Mutating a nanobody against Structural protein 2

Our target is Structural protein 2, or a portion of it: MKKEDFKFDFKALERMEDNGIYFGDLNERDYHSLALFFWACSPKYTLDEILGALIGGLLPVTVAELMEQLVDETKKAIALTAKK

Our starting binder is this nanobody: QVQLVESGGGSVQAGGSLRLSCAASGSTSSIVVFGWFRQAPGKEREGVAALITGIGSTYYADSVKGRFTVSLDNAKNTVYLQMNSLKPEDTALYYCAAYSPSGGNRYYDDLFNYWGQGTQVTVSA

This is the structural model for those sequences.
Amino acid sequence: MKKEDFKFDFKALERMEDNGIYFGDLNERDYHSLALFFWACSPKYTLDEILGALIGGLLPVTVAELMEQLVDETKKAIALTAKK
Amino acid sequence: QVQLVESGGGSVQAGGSLRLSCAASGSTSSIVVFGWFRQAPGKEREGVAALITGIGSTYYADSVKGRFTVSLDNAKNTVYLQMNSLKPEDTALYYCAAYSPSGGNRYYDDLFNYWGQGTQVTVSA
């Protein structure tokens, strides 16, 4: 698994909601919820691959790193929306 | 499915303060980002502040950092913009906006899918 294959952007948020996972309901103590979150950020990998990596401690990214990506995506969106 | 209503605009002298409110109703649990935008006559609209729900991260334009504070009251589904040390250049029509993943278009220049009607802020010298 490569770190660059994980991206928490607005498309990832859409994938989460399409699969019944809401941003406000994320729980880092729930492995299934957490696996679905990482899976939504990396459509290249299957949920089974993500779950196995999560349980094995082999994920190349943290929740905190992915949340920082959403902050950056939000900054871009505000700047581009403003120029319209 | 989401409605936004701004209030709290008005006239104030330079150095004064105002608090804008944006009450959200409808499917508000799906909102991920609240944003405040402003537009002065003859100028392009600009982003002022934003708040990411859940984690509470905020963004501010450089022109308002240290003077403006965005906050959210989850119980009331209301986002606020506290504007302190107001300057004449803050005069504009202020808009509340929201992003929800269920709301359609996902382009960065069209992310915010819900908008209020705007509230006027006028700062006299």

The site is mostly helical. The target offers a nonpolar surface that includes Phe10, Leu13, Phe23, Leu70, Val71, Ala77 and Ile78, along with charged residues such as Glu14 and Glu17. The nanobody meets it with all three CDR loops and with framework residues Phe37 and Trp115. Numbering runs sequentially along each chain and follows no antibody scheme.

The structures and outcomes that follow are all computed predictions, untested by experiment. Each mutant is made from, and compared with, the best design so far, which we call the template.

1. We begin with I52A+P101S. In the binder's CDR2, Ile52 sits against target Phe23, Leu70, Val71 and Thr74, while Pro101 in CDR3 touches target Leu13 and Glu17. When modeled, the pair appears to impair binding severely. No reliable bound arrangement emerges, so we have no new contacts to inspect. Alanine may underfill a hydrophobic patch and serine may loosen the loop, but we cannot separate the two effects.

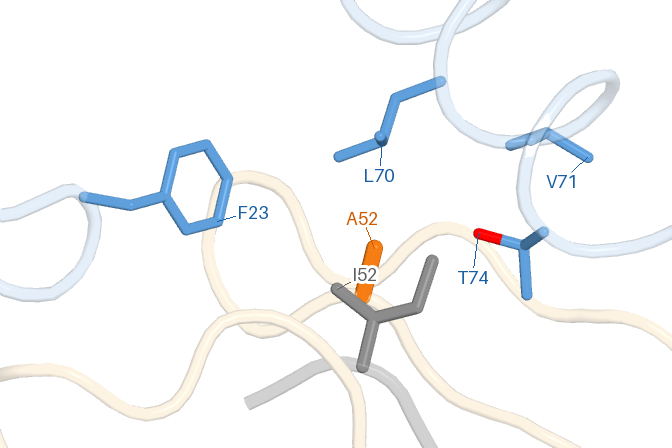
The I52A mutation beside target Phe23, Leu70, Val71 and Thr74, with the old side chain gray, the new one orange and target residues blue. Here and below, any dashes link polar atoms that lie close in one sampled model; only those that persist from model to model count as bonds in the text.

2. Next is D109G in CDR3, where Asp109 rests against target Leu80. Relative to the template, it makes the predicted interaction stronger, and we carry it forward. Gly109 only grazes target Lys84, which binder Asp110 now contacts, while binder Tyr108 loses touch with target Phe10 and Leu80. Removing a charge from beside a leucine may help, as may the freedom glycine gives the backbone.

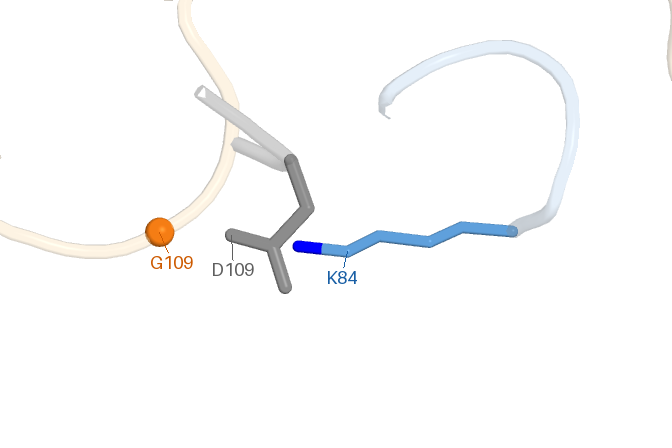
D109G with target Lys84, the old binder laid onto the new pose.

3. Y99G removes a CDR3 ring that lies against target Phe10. The predicted outcome is a large loss of affinity. The binder can no longer be placed with confidence, plausibly because glycine both gives up an aromatic contact and makes this part of the loop too flexible.

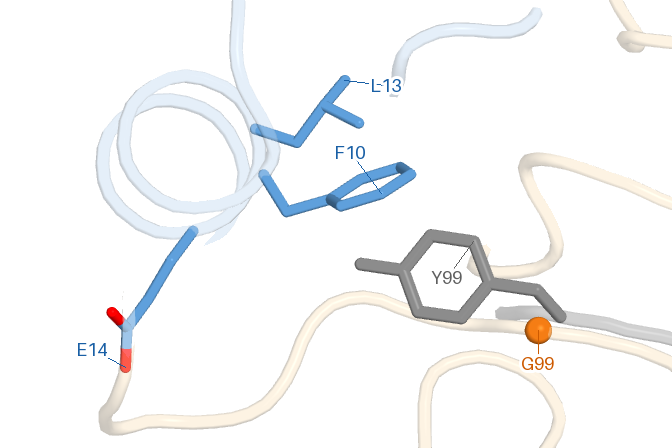
Y99G with target Phe10, Leu13 and Glu14.

4. Now take S30R+G104Y. Ser30 in CDR1 just brushes target Glu17, and Gly104 in CDR3 has no lasting target contact. In the model, the pair appears to enhance binding, and both mutations join the template. Arg30 forms a salt bridge with target Glu17 and leans on target Tyr22, while Tyr104 finds no regular partner. Binder Tyr99 also gains a hydrogen bond to target Glu14, and binder Ser102 reaches target Glu17. The charge pairing is an attractive explanation, although neither mutation is tested alone.

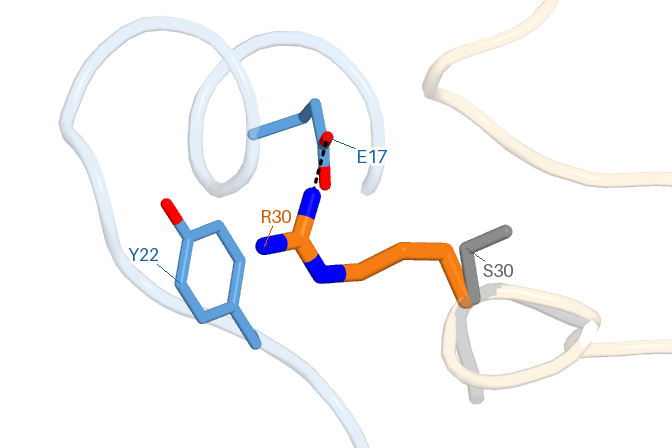
S30R with target Glu17 and Tyr22.

5. N105D puts a negative charge at a CDR3 position that makes no consistent contact with the target. Compared with the template, the predicted interaction is neither stronger nor weaker, so Asn105 stays. The aspartate does not engage the target either, which probably explains the indifference.

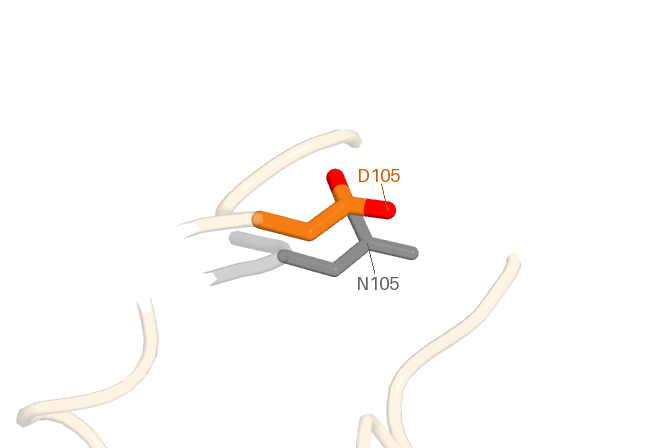
N105D, with no target residue near enough to draw.

6. In G35M+Y59M, Gly35 of CDR1 starts without a stable target contact, whereas Tyr59 of CDR2 lies along target Lys75 and Ile78. The prediction is a loss of affinity. Met35 now touches Ile78, and Met59 settles on target Thr74 and Lys75. Meanwhile, binder Phe37 loses Ile78, and binder Tyr99 loses its hydrogen bond to target Glu14. Added bulk at position 35 may crowd its neighbors, but the missing ring could also matter.

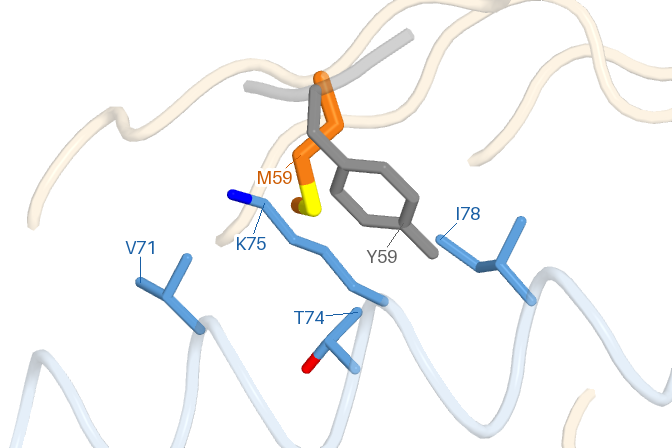
Y59M with target Val71, Thr74, Lys75 and Ile78.

7. R30Y replaces the arginine that pairs with target Glu17 and touches target Tyr22. As modeled, it appears to impair binding. Tyr30 keeps the Tyr22 contact but cannot form the salt bridge, and binder Ser102 also slips away from Glu17. This suggests that the positive charge supplies something that bulk alone does not.

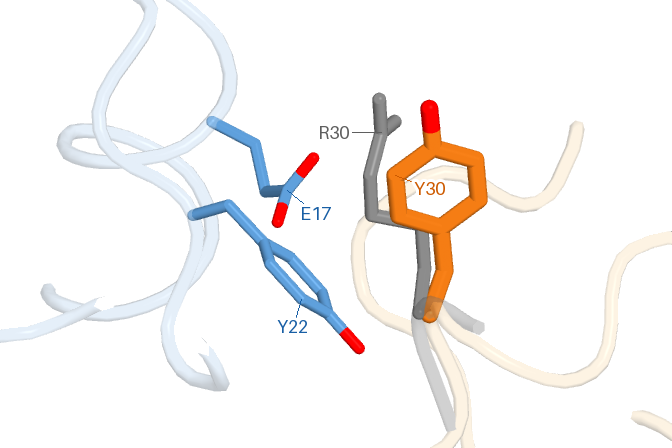
R30Y with target Glu17 and Tyr22.

8. Y59D+S102T changes Tyr59, on target Lys75 and Ile78, together with CDR3's Ser102, on target Glu17. The computed interaction is about as strong as the template's, and neither mutation is kept. Asp59 retains only Lys75, and Thr102 still meets Glu17. Elsewhere, binder Thr53 hydrogen-bonds to target Tyr22, and binder Tyr107 gains a contact with target Phe10 and a backbone hydrogen bond to target Lys11, while binder Ile55 leaves target Met67. Gains may be offsetting losses, and in this combination at least, the ring at position 59 looks dispensable.

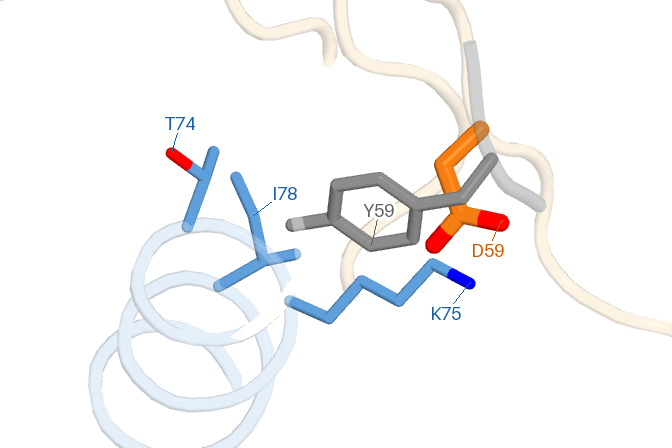
Y59D with target Thr74, Lys75 and Ile78.

9. P101N alters the proline that now nestles against target Leu13, Glu14 and Glu17. Predicted affinity falls sharply. Asn101 hydrogen-bonds to the backbone of Leu13, and binder Thr53 and Ile55 pick up target Tyr22 and Phe23, respectively. However, binder Tyr99 loses its bond to Glu14, and binder Ser102 its contact with Glu17. Proline probably provides a close fit and a backbone restraint that the new contacts cannot replace.

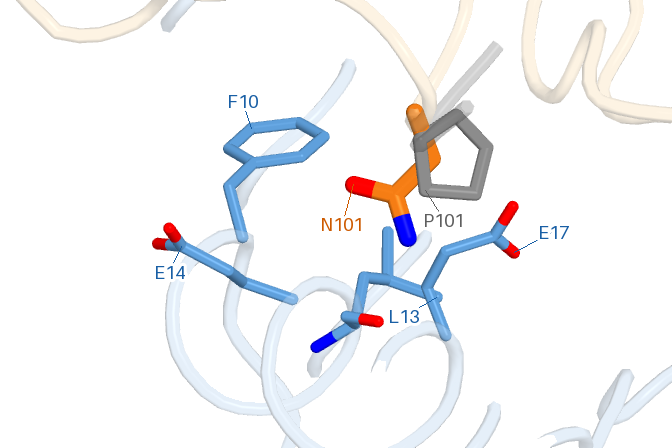
P101N with target Phe10, Leu13, Glu14 and Glu17.

10. Y99F removes just the hydroxyl from Tyr99, which touches target Phe10 and hydrogen-bonds to target Glu14. Modeled binding appears greatly impaired. The ring still meets Phe10, but the hydrogen bond is gone, binder Pro101 and Arg106 lose contact with Glu14, and binder Ser102 leaves target Glu17. We can infer that the hydroxyl helps anchor this stretch of CDR3, a job that neither phenylalanine nor glycine can do.

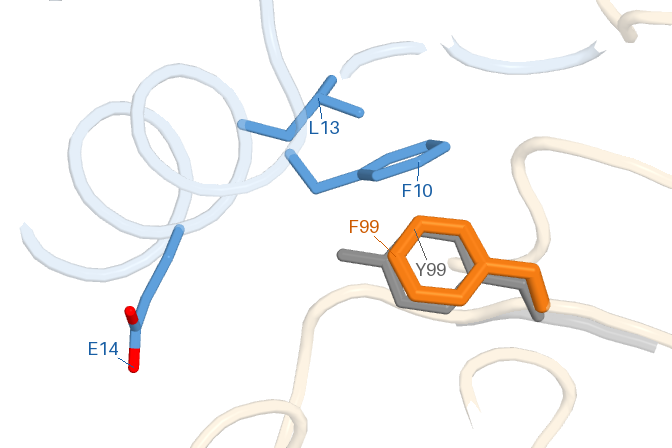
Y99F with target Phe10, Leu13 and Glu14.

11. F112D takes us to the far end of CDR3, where Phe112 covers target Ile78 and Thr81. Relative to the template, it makes the predicted interaction much weaker. The model yields no trustworthy complex. A short, charged side chain is probably a poor partner for the nonpolar surface of Ile78.

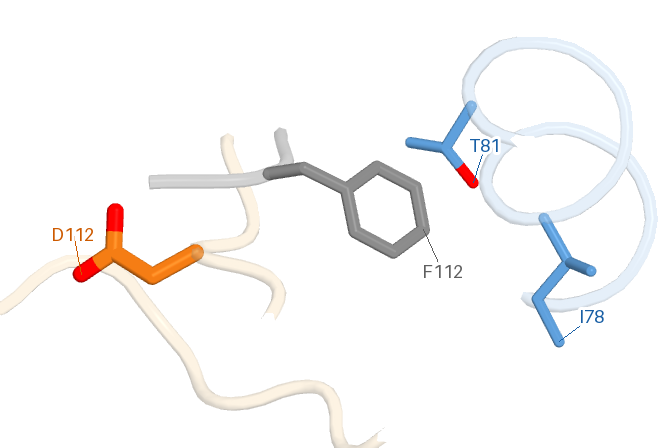
F112D with target Ile78 and Thr81.

12. F112Y adds a hydroxyl to that same ring on target Ile78 and Thr81. The expected outcome is a large loss of affinity. Tyr112 still touches Thr81 but no longer Ile78. There may be no room or partner for the hydroxyl, and together the two substitutions suggest that this position needs a fully nonpolar side chain.

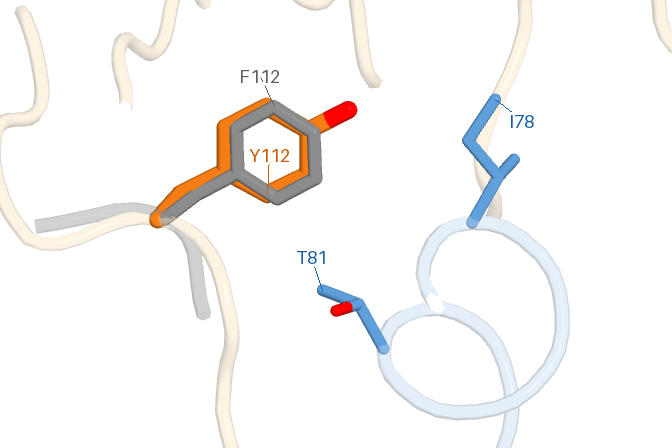
F112Y with target Ile78 and Thr81.

13. Y107P changes a CDR3 tyrosine that has no persistent target contact in the template. When modeled, it appears to enhance binding, and this mutant becomes the template. Pro107 makes no lasting contact either, but binder Ser102, Gly103 and Tyr104 now form backbone hydrogen bonds to target Glu14. In exchange, Ser102 leaves target Glu17, and binder Arg106 gives up its contact with Glu14 and a salt bridge to target Asp18. The proline likely acts indirectly, favoring a loop shape that presents its backbone to the glutamate.

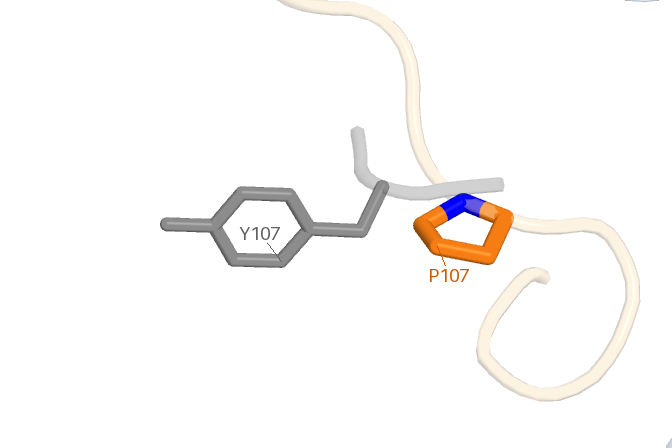
Y107P, with no target residue near enough to draw.

14. N105D returns on the new template, where Asn105 now touches target Lys11. The prediction is essentially no change in affinity, and we keep the asparagine. Asp105 also touches Lys11, but no salt bridge appears. Placing opposite charges close together seems to be insufficient here.

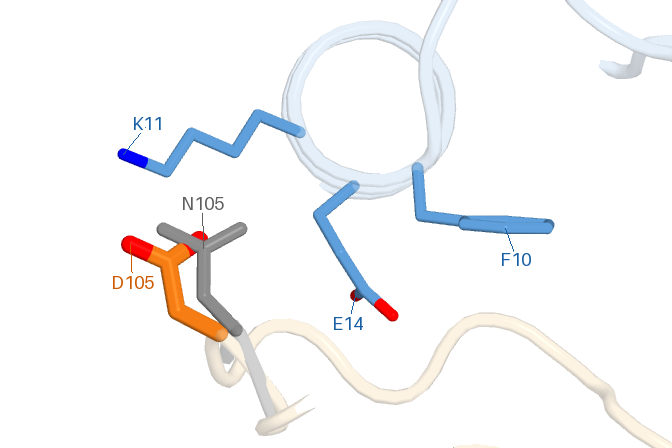
N105D with target Phe10, Lys11 and Glu14.

15. Consider Y108L. In this template, CDR3's Tyr108 contacts target Phe10, Glu73, Lys76, Ala77 and Leu80, with a hydrogen bond to Glu73 and a backbone hydrogen bond to target Thr81. The mutation strengthens the computed interaction, so we adopt it. Leu108 lets go of Glu73 but keeps Phe10, Lys76, Ala77 and Leu80. Binder Gly109 now makes a backbone hydrogen bond to Thr81 and binder Val33 reaches Phe10, although binder Arg30 loses a hydrogen bond to target Tyr22. Leucine may simply fit this largely nonpolar patch more comfortably.

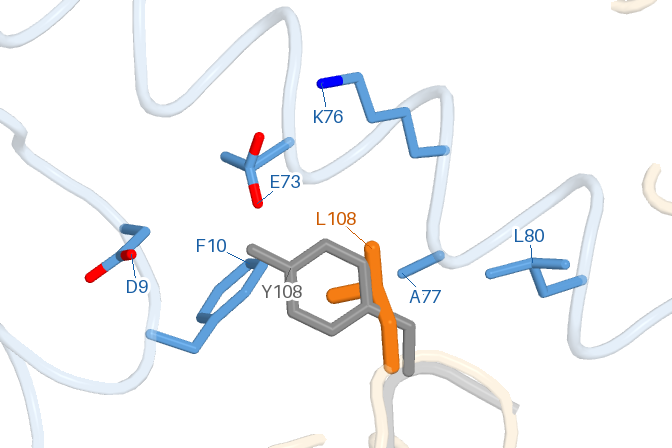
Y108L with target Asp9, Phe10, Glu73, Lys76, Ala77 and Leu80.

16. L108D swaps that leucine, on target Phe10, Lys76, Ala77 and Leu80, for aspartate. In the model, it appears to impair binding. Asp108 abandons the patch and merely skims target Lys84. A few contacts form elsewhere, but binder Val33 loses Phe10, and binder Ser102 and Gly103 lose their backbone bonds to target Glu14. The patch probably needs a hydrophobic partner, which leucine and tyrosine can both provide.

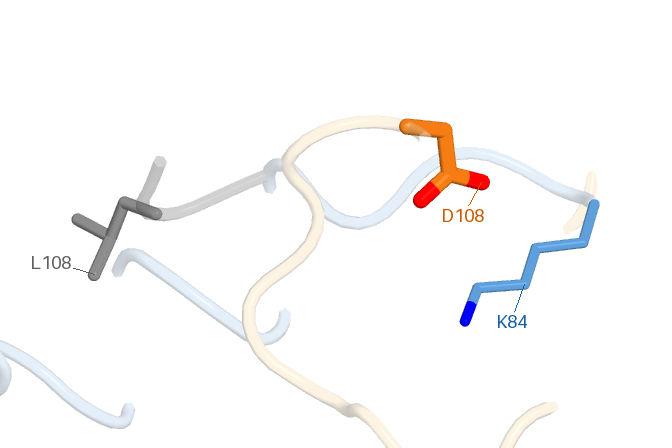
L108D with target Lys84, the old binder laid onto the new pose.

17. I52T revisits the CDR2 isoleucine that sits against target Phe23, Leu70, Val71 and Thr74. Relative to the template, the predicted interaction is weaker. Thr52 makes only glancing contact with Leu70 and Thr74. Threonine is branched like isoleucine but seems too small and polar to fill the space, consistent with the earlier double mutant that carries alanine here.

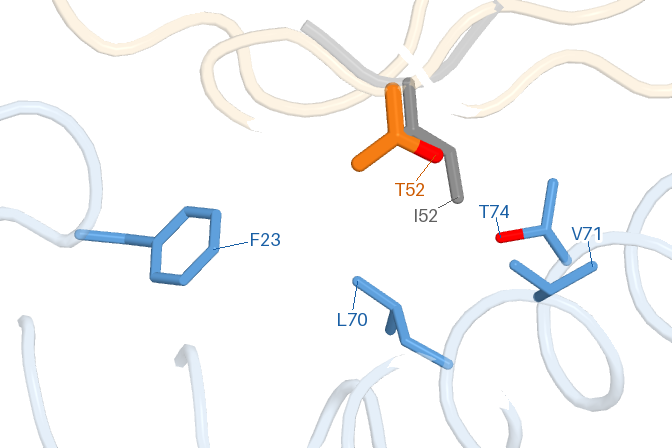
I52T with target Phe23, Leu70, Val71 and Thr74.

The best design overall is mutant 15, which carries S30R+G104Y+Y107P+Y108L+D109G. Its interface is modeled with confidence, and it is predicted to bind far better than the starting nanobody.

Here is its sequence: QVQLVESGGGSVQAGGSLRLSCAASGSTSRIVVFGWFRQAPGKEREGVAALITGIGSTYYADSVKGRFTVSLDNAKNTVYLQMNSLKPEDTALYYCAAYSPSGYNRPLGDLFNYWGQGTQVTVSA

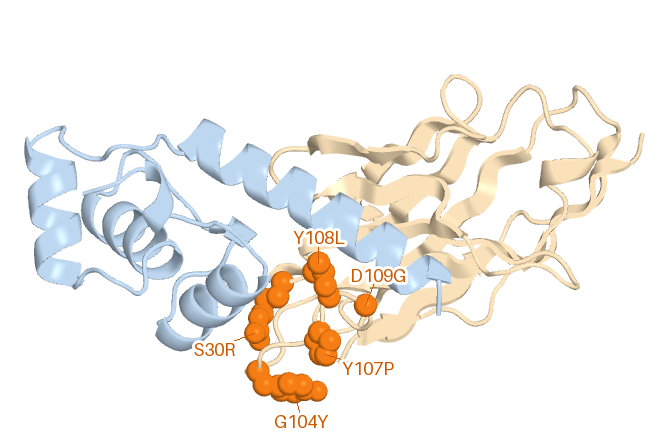
The whole final complex, with the target pale blue, the binder pale orange and the side chains that differ from the start as orange spheres.

So what does this target want from a binder? The predictions favor well-fitted nonpolar side chains at three binder positions: isoleucine at 52 against target Phe23, Leu70 and Val71, leucine at 108 against target Phe10, Ala77 and Leu80, and phenylalanine at 112 against target Ile78 and Thr81.

They also favor specific partners for the target's glutamates: a positive binder Arg30 for Glu17, and the hydroxyl of binder Tyr99 plus the CDR3 backbone for Glu14. Loop shape seems to matter as well, with prolines preferred at binder positions 101 and 107 and glycine at 109. Position 105 accepts either asparagine or aspartate.

In the binder, the predictions argue against shrinking Ile52, putting aspartate at 108 or 112, removing the charge at 30, or replacing Pro101. They also warn against treating tyrosine and phenylalanine as interchangeable, since the hydroxyl is strongly favored at position 99 and strongly disfavored at 112.